The target was an HU family DNA-binding protein from Eubacteriales, one of the small proteins that help bacteria compact their chromosomes. Its binding site was a largely hydrophobic surface formed by helices and strands, with the N-terminus and several charged residues around it.

Target sequence: MVKNDVLRNVAGKLEGYSQKDVEAVLSAYAEVVIETLTNDKTEKVPLIGIGNFTAKHVDEKSGIVQLGENKGSTWHKDAEDQLAFKISKSVKTLA

Starting design, a helical minibinder of 73 residues: SSELEQIVSELRRELRELGVSPETVESQASQVREIAEGNPNLLVPALFVATIFVLWARRKKREKEKKEKEKKQ

Co-folded model of the target and the binder:
Amino acid sequence: MVKNDVLRNVAGKLEGYSQKDVEAVLSAYAEVVIETLTNDKTEKVPLIGIGNFTAKHVDEKSGIVQLGENKGSTWHKDAEDQLAFKISKSVKTLA
Amino acid sequence: SSELEQIVSELRRELRELGVSPETVESQASQVREIAEGNPNLLVPALFVATIFVLWARRKKREKEKKEKEKKQ
Repeated sequence: MVKNDVLRNVAGKLEGYSQKDVEAVLSAYAEVVIETLTNDKTEKVPLIGIGNFTAKHVDEKSGIVQLGENKGSTWHKDAEDQLAFKISKSVKTLA
Repeated sequence: SSELEQIVSELRRELRELGVSPETVESQASQVREIAEGNPNLLVPALFVATIFVLWARRKKREKEKKEKEKKQ
């Protein structure tokens, strides 16, 4: 939807890069973010000029469904590290 | 900003389909919205961040499914 418009505009700013090339670069960057933060939860992976990807720890939770068609069943959410993004201070100040 | 709300709505939908908790869905949606709120020049970065959140969630879902299959063997 909006993705194709974005890919087209980025490719238009670059010489010698097609929309497919831009999509490949985005996919490779995403792999770097995911691998980096999976291997070292203390790192920050910058999106240059915008902010940083980080890992955020979310504690394990569980409980019993109180309302609805699933009332009385259990739910469980494992402790995990979630991906987060923190916009840089310079971007927030300018905005 | 209707473009931003479309990005955020699509992100929520994709994360929910991947089994991401409502708390995490709203947290990540808020982070993406914050990037481009009031600044349409940052819609491309916002979409990029939303895409990476979805790819992370897909990886976590695949890891859970793999572990569940291993327990049954």

All structures and outcomes here came from computational prediction, and none was confirmed by experiment. Each round tested a mutation on the parent sequence, meaning the best design up to that point.

The first round tried E3D in binder helix 1, where Glu3 had no steady contact with the target. Computed binding fell sharply, and the variant could not be placed on the target with confidence. Aspartate generally suits helices less well than glutamate, but the contacts did not explain so large a loss.

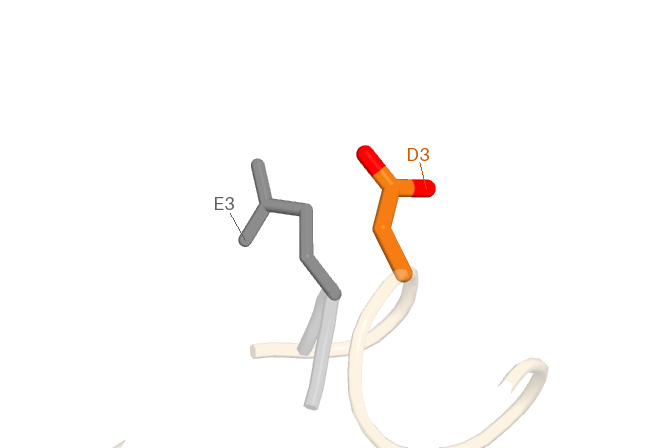
E3D laid onto the parent's pose, with the old side chain gray and the new one orange; target residues, blue in the close-ups, are too distant to appear here. Each close-up shows one of several predicted models, with close polar atoms joined by dashes; some don't hold up in repeat predictions, and the text doesn't count them.

Next came L42A, in the loop before binder helix 3, where Leu42 grazed target Ile50 and Val91. Predicted binding was about the same. Ala42 made no lasting contact, while binder Glu34 gained packing against target Ile87. The leucine's light contacts apparently contributed little.

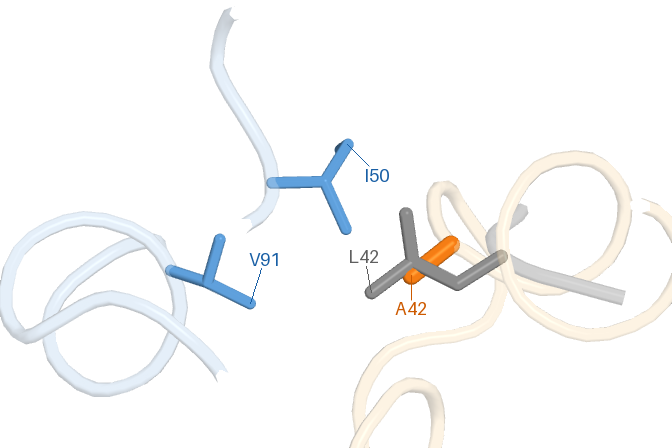
L42A with target Ile50 and Val91.

K64H replaced a helix 3 lysine that had no consistent partner on the target. The modelled interface neither improved nor deteriorated. His64 found no partner either, which suggested a position outside the binding surface.

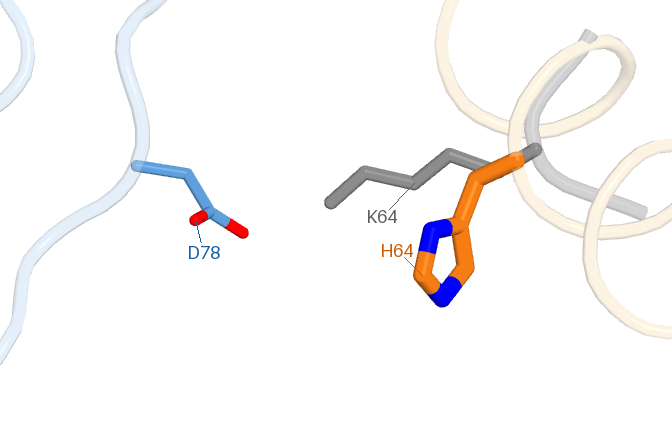
K64H with target Asp78.

Q6N shortened Gln6 in binder helix 1, which lightly touched target Met1. The predicted loss was large, and no reliable binding pose emerged. Asparagine's shorter reach and lower helix propensity may both have mattered, although such a faint original contact could hardly account for the effect alone.

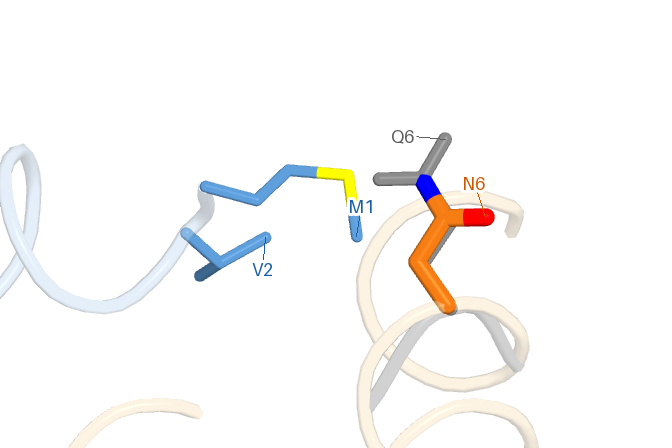
Q6N laid onto the parent's pose, with target Met1 and Val2.

L47Y changed Leu47 in binder helix 3, which rested against target Val2, Lys3 and Val6. Computed binding went up, and this variant became the parent sequence. Tyr47 packed against Lys3 and Val6, while binder Glu23 lost its salt bridge to target Lys61. A broad ring with a polar tip plausibly suited a patch that combined a valine with the long, charged side chain of a lysine.

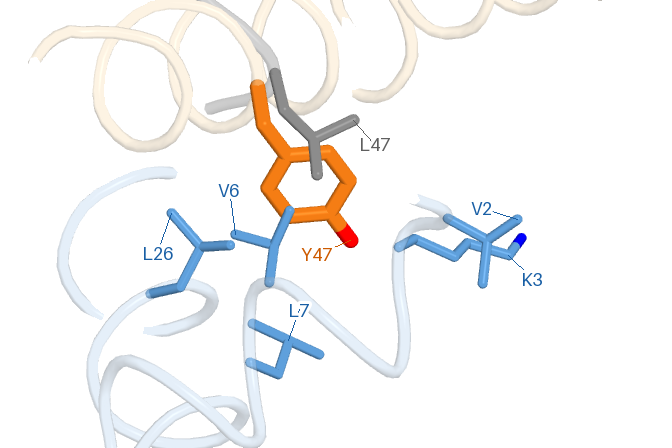
L47Y with target Val2, Lys3, Val6, Leu7 and Leu26.

The following round tested E23D in binder helix 2, where Glu23 now paired with target Lys77. Predicted binding held level. Asp23 lost the salt bridge and made no other steady contact, so that charge pair was probably worth little, as is common for exposed ones.

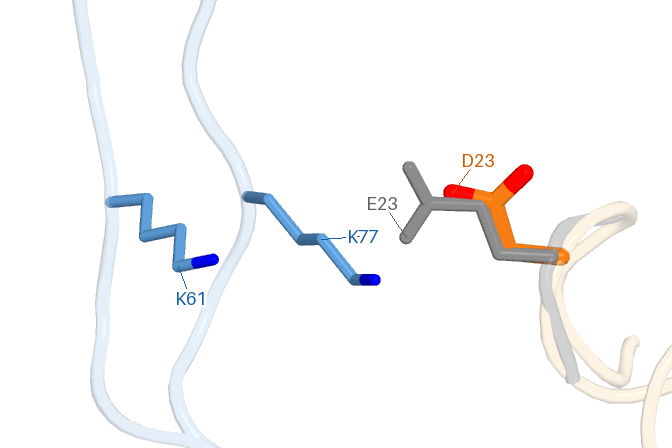
E23D with target Lys61 and Lys77.

E34I, also in helix 2, replaced a glutamate that lay against target Ile87 and Lys92 and formed a salt bridge with the lysine. There was no clear predicted gain or loss. Ile34 only brushed those residues, suggesting that this salt bridge was dispensable too.

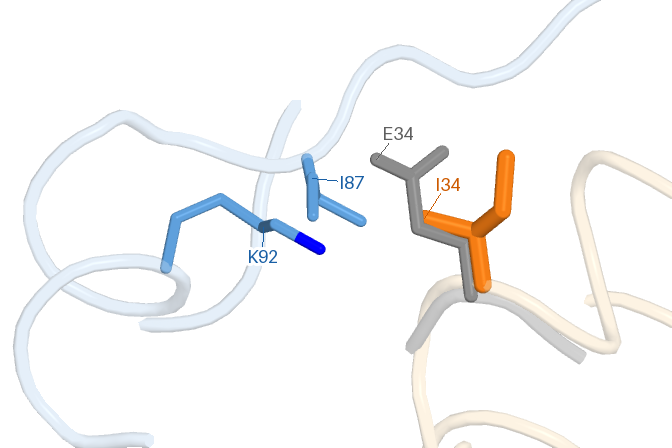
E34I with target Ile87 and Lys92.

E3D was then tried on the Tyr47 parent, in which Glu3 still lacked a steady target contact. Computed binding was essentially unchanged. Asp3 packed against target Met1 and hydrogen-bonded to its backbone, without evident benefit. The contrast with the first round suggested that the earlier loss depended on the surrounding sequence or on an uncertain pose.

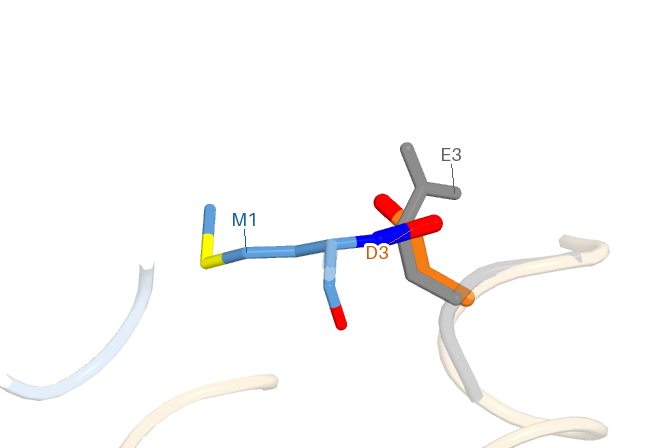
E3D with target Met1.

E23W put a bulky aromatic in place of the binder glutamate paired with target Lys77. The modelled interface fared about as well as the parent's. Trp23 did not settle against the target, and with both aspartate and tryptophan tolerated, the position looked peripheral.

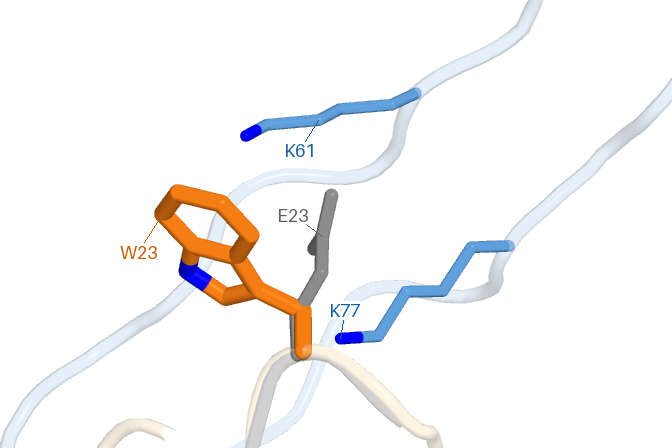
E23W with target Lys61 and Lys77.

L42K introduced a charge at the binder loop leucine that skimmed target Ile50 and Val91. Predicted binding stayed where it was. Lys42 packed against Ile50, presumably through its hydrocarbon stem, which could have left the charged end in solvent.

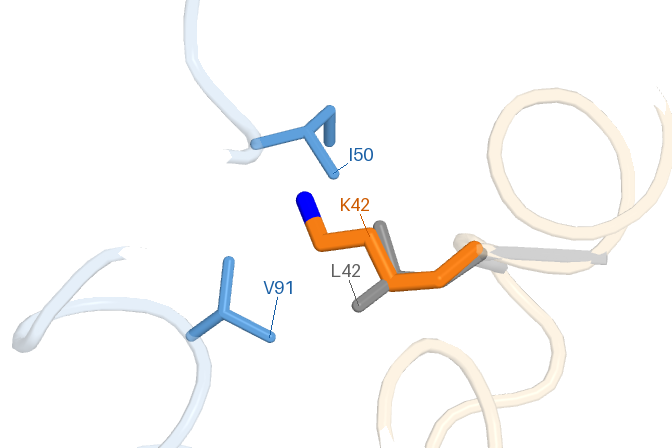
L42K with target Ile50 and Val91.

I35G removed the side chain of Ile35 in binder helix 2, which sat against target Phe85 and Ile87. The modelled interface deteriorated. Gly35 kept only a glancing contact with Ile87, and binder Glu34 lost its salt bridge to target Lys92, although binder Leu42 gained packing against target Val91. The likely cost was lost hydrophobic coverage, perhaps compounded by glycine loosening the helix.

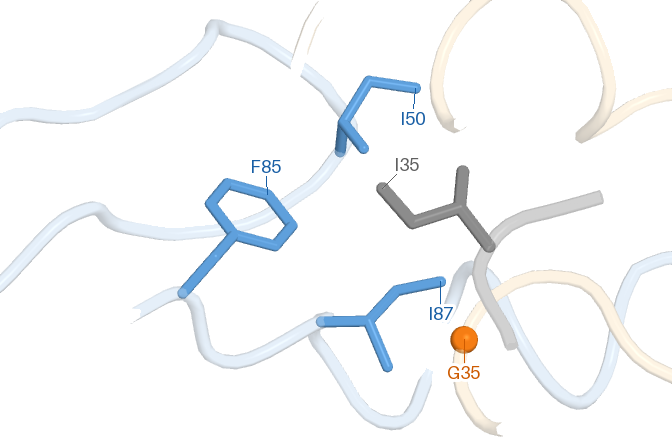
I35G with target Ile50, Phe85 and Ile87.

S21E altered a binder loop serine in marginal contact with target Lys77 and Glu80. Computed binding showed no real change. Glu21 lay against Lys77 and formed a salt bridge with it, so adding a charge pair at this edge seemed to matter as little as removing one.

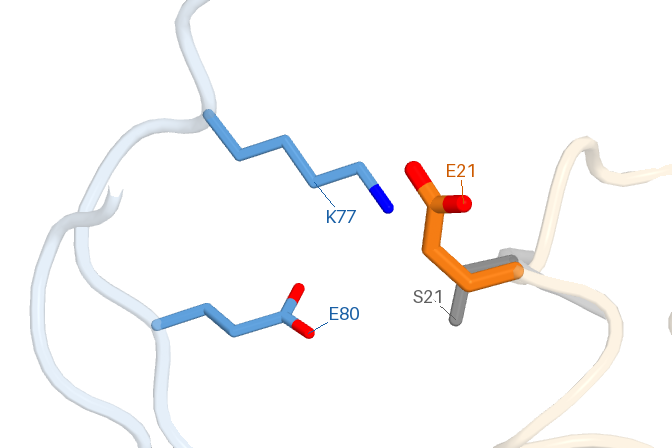
S21E with target Lys77 and Glu80.

F48Q exchanged Phe48 in binder helix 3, then packed against target Leu26, for a polar amide. Predicted binding was stronger, and the mutation joined L47Y in the parent sequence. Gln48 kept the Leu26 packing and added a hydrogen bond to that residue's backbone. Elsewhere, binder Ile7, Leu43 and Val44 gathered against target Met1, and Val44 left target Val6. The gain may have come from the hydrogen bond, the repacking around the target's N-terminus, or both.

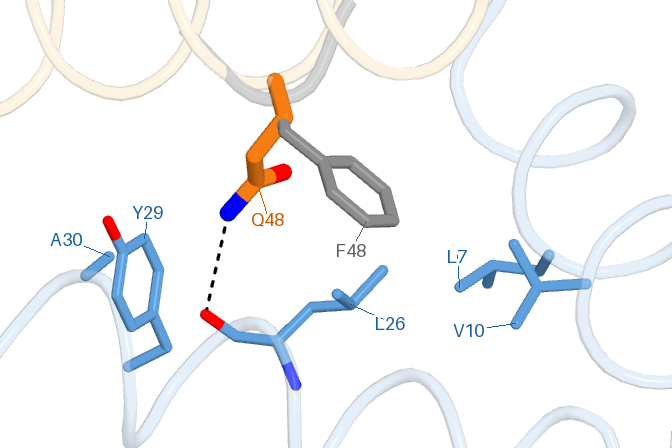
F48Q with target Leu7, Val10, Leu26, Tyr29 and Ala30.

L42I returned to the binder loop, where Leu42 still just reached target Ile50 and Val91. Computed binding went down. Ile42 retained only a faint contact with Val91. Because alanine had been tolerated without touching Ile50, losing that contact was an unlikely cause. Isoleucine's branching next to the backbone, which alanine and lysine lack, may have strained the loop, though those two were tested on earlier parents.

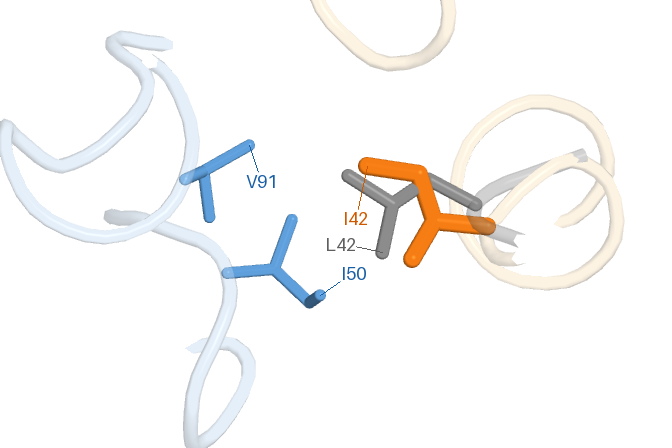
L42I with target Ile50 and Val91.

I52L reshaped a helix 3 side chain nestled among target Tyr29, Ala30, Val33 and Phe53. Predicted binding was comparable to the parent's. Leu52 traded Tyr29 for target Ile34 and Leu83, while binder Gln48 lost its packing and hydrogen bond with target Leu26. The new contacts may simply have offset the lost ones.

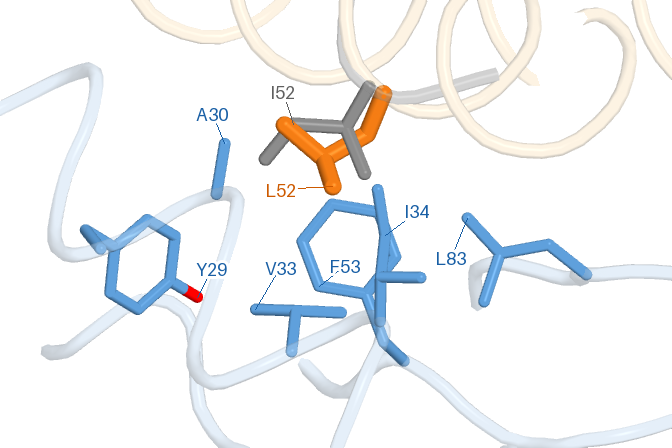
I52L with target Tyr29, Ala30, Val33, Ile34, Phe53 and Leu83.

Q48R replaced the binder glutamine that packed against target Leu26 and bonded to its backbone. The result was a large predicted loss. Arg48 still touched Leu26 but lacked the hydrogen bond, and target Met1 lost its hydrogen bond with binder Gln6 and its packing with binder Ile7 and Leu43. A long, charged side chain probably fitted poorly in hydrophobic surroundings that had accepted neutral phenylalanine and glutamine.

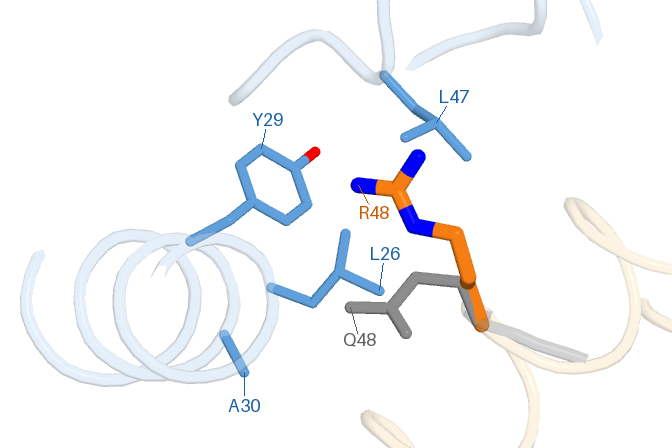
Q48R with target Leu26, Tyr29, Ala30 and Leu47.

The best design overall carried L47Y and F48Q. Its interface was modelled with confidence, and its predicted binding was much stronger than that of the starting design.

Final sequence: SSELEQIVSELRRELRELGVSPETVESQASQVREIAEGNPNLLVPAYQVATIFVLWARRKKREKEKKEKEKKQ

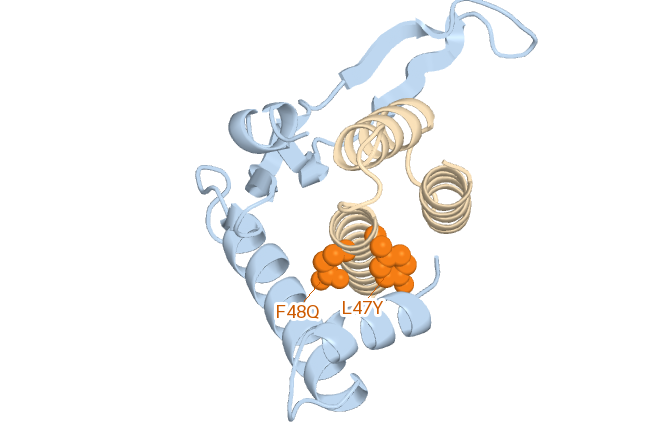
The final complex, with the target pale blue, the binder pale orange, and the side chains introduced by L47Y and F48Q as orange spheres.

Taken together, the predictions favored a hydrophobic helix 3 face, with binder Pro45, Val49, Ile52, Phe53 and Trp56 covering target residues such as Val33, Ile34, Ile50, Phe53, Leu83 and Phe85. Of those binder positions only 52 was varied, and it accepted leucine. In helix 2, binder Thr24, Gln28 and Gln31 hydrogen-bonded to target Gln82 and the backbone of Leu83 and Phe85, respectively, though none of them was mutated.

Among the tested positions, the predictions favored a hydrophobic side chain at 35 to cover target Phe85 and Ile87. They preferred tyrosine at 47, which in the final model also hydrogen-bonded to the backbone of target Lys3, and neutral glutamine at 48 to reach the backbone of target Leu26. In that arrangement, binder Gln6, Ile7, Leu43 and Val44 held target Met1. Salt bridges from binder positions 21, 23 and 34 made little computed difference. The substitutions to avoid, by these predictions, were arginine at 48, glycine at 35, isoleucine at 42 and asparagine at 6, along with aspartate at 3 in the starting sequence.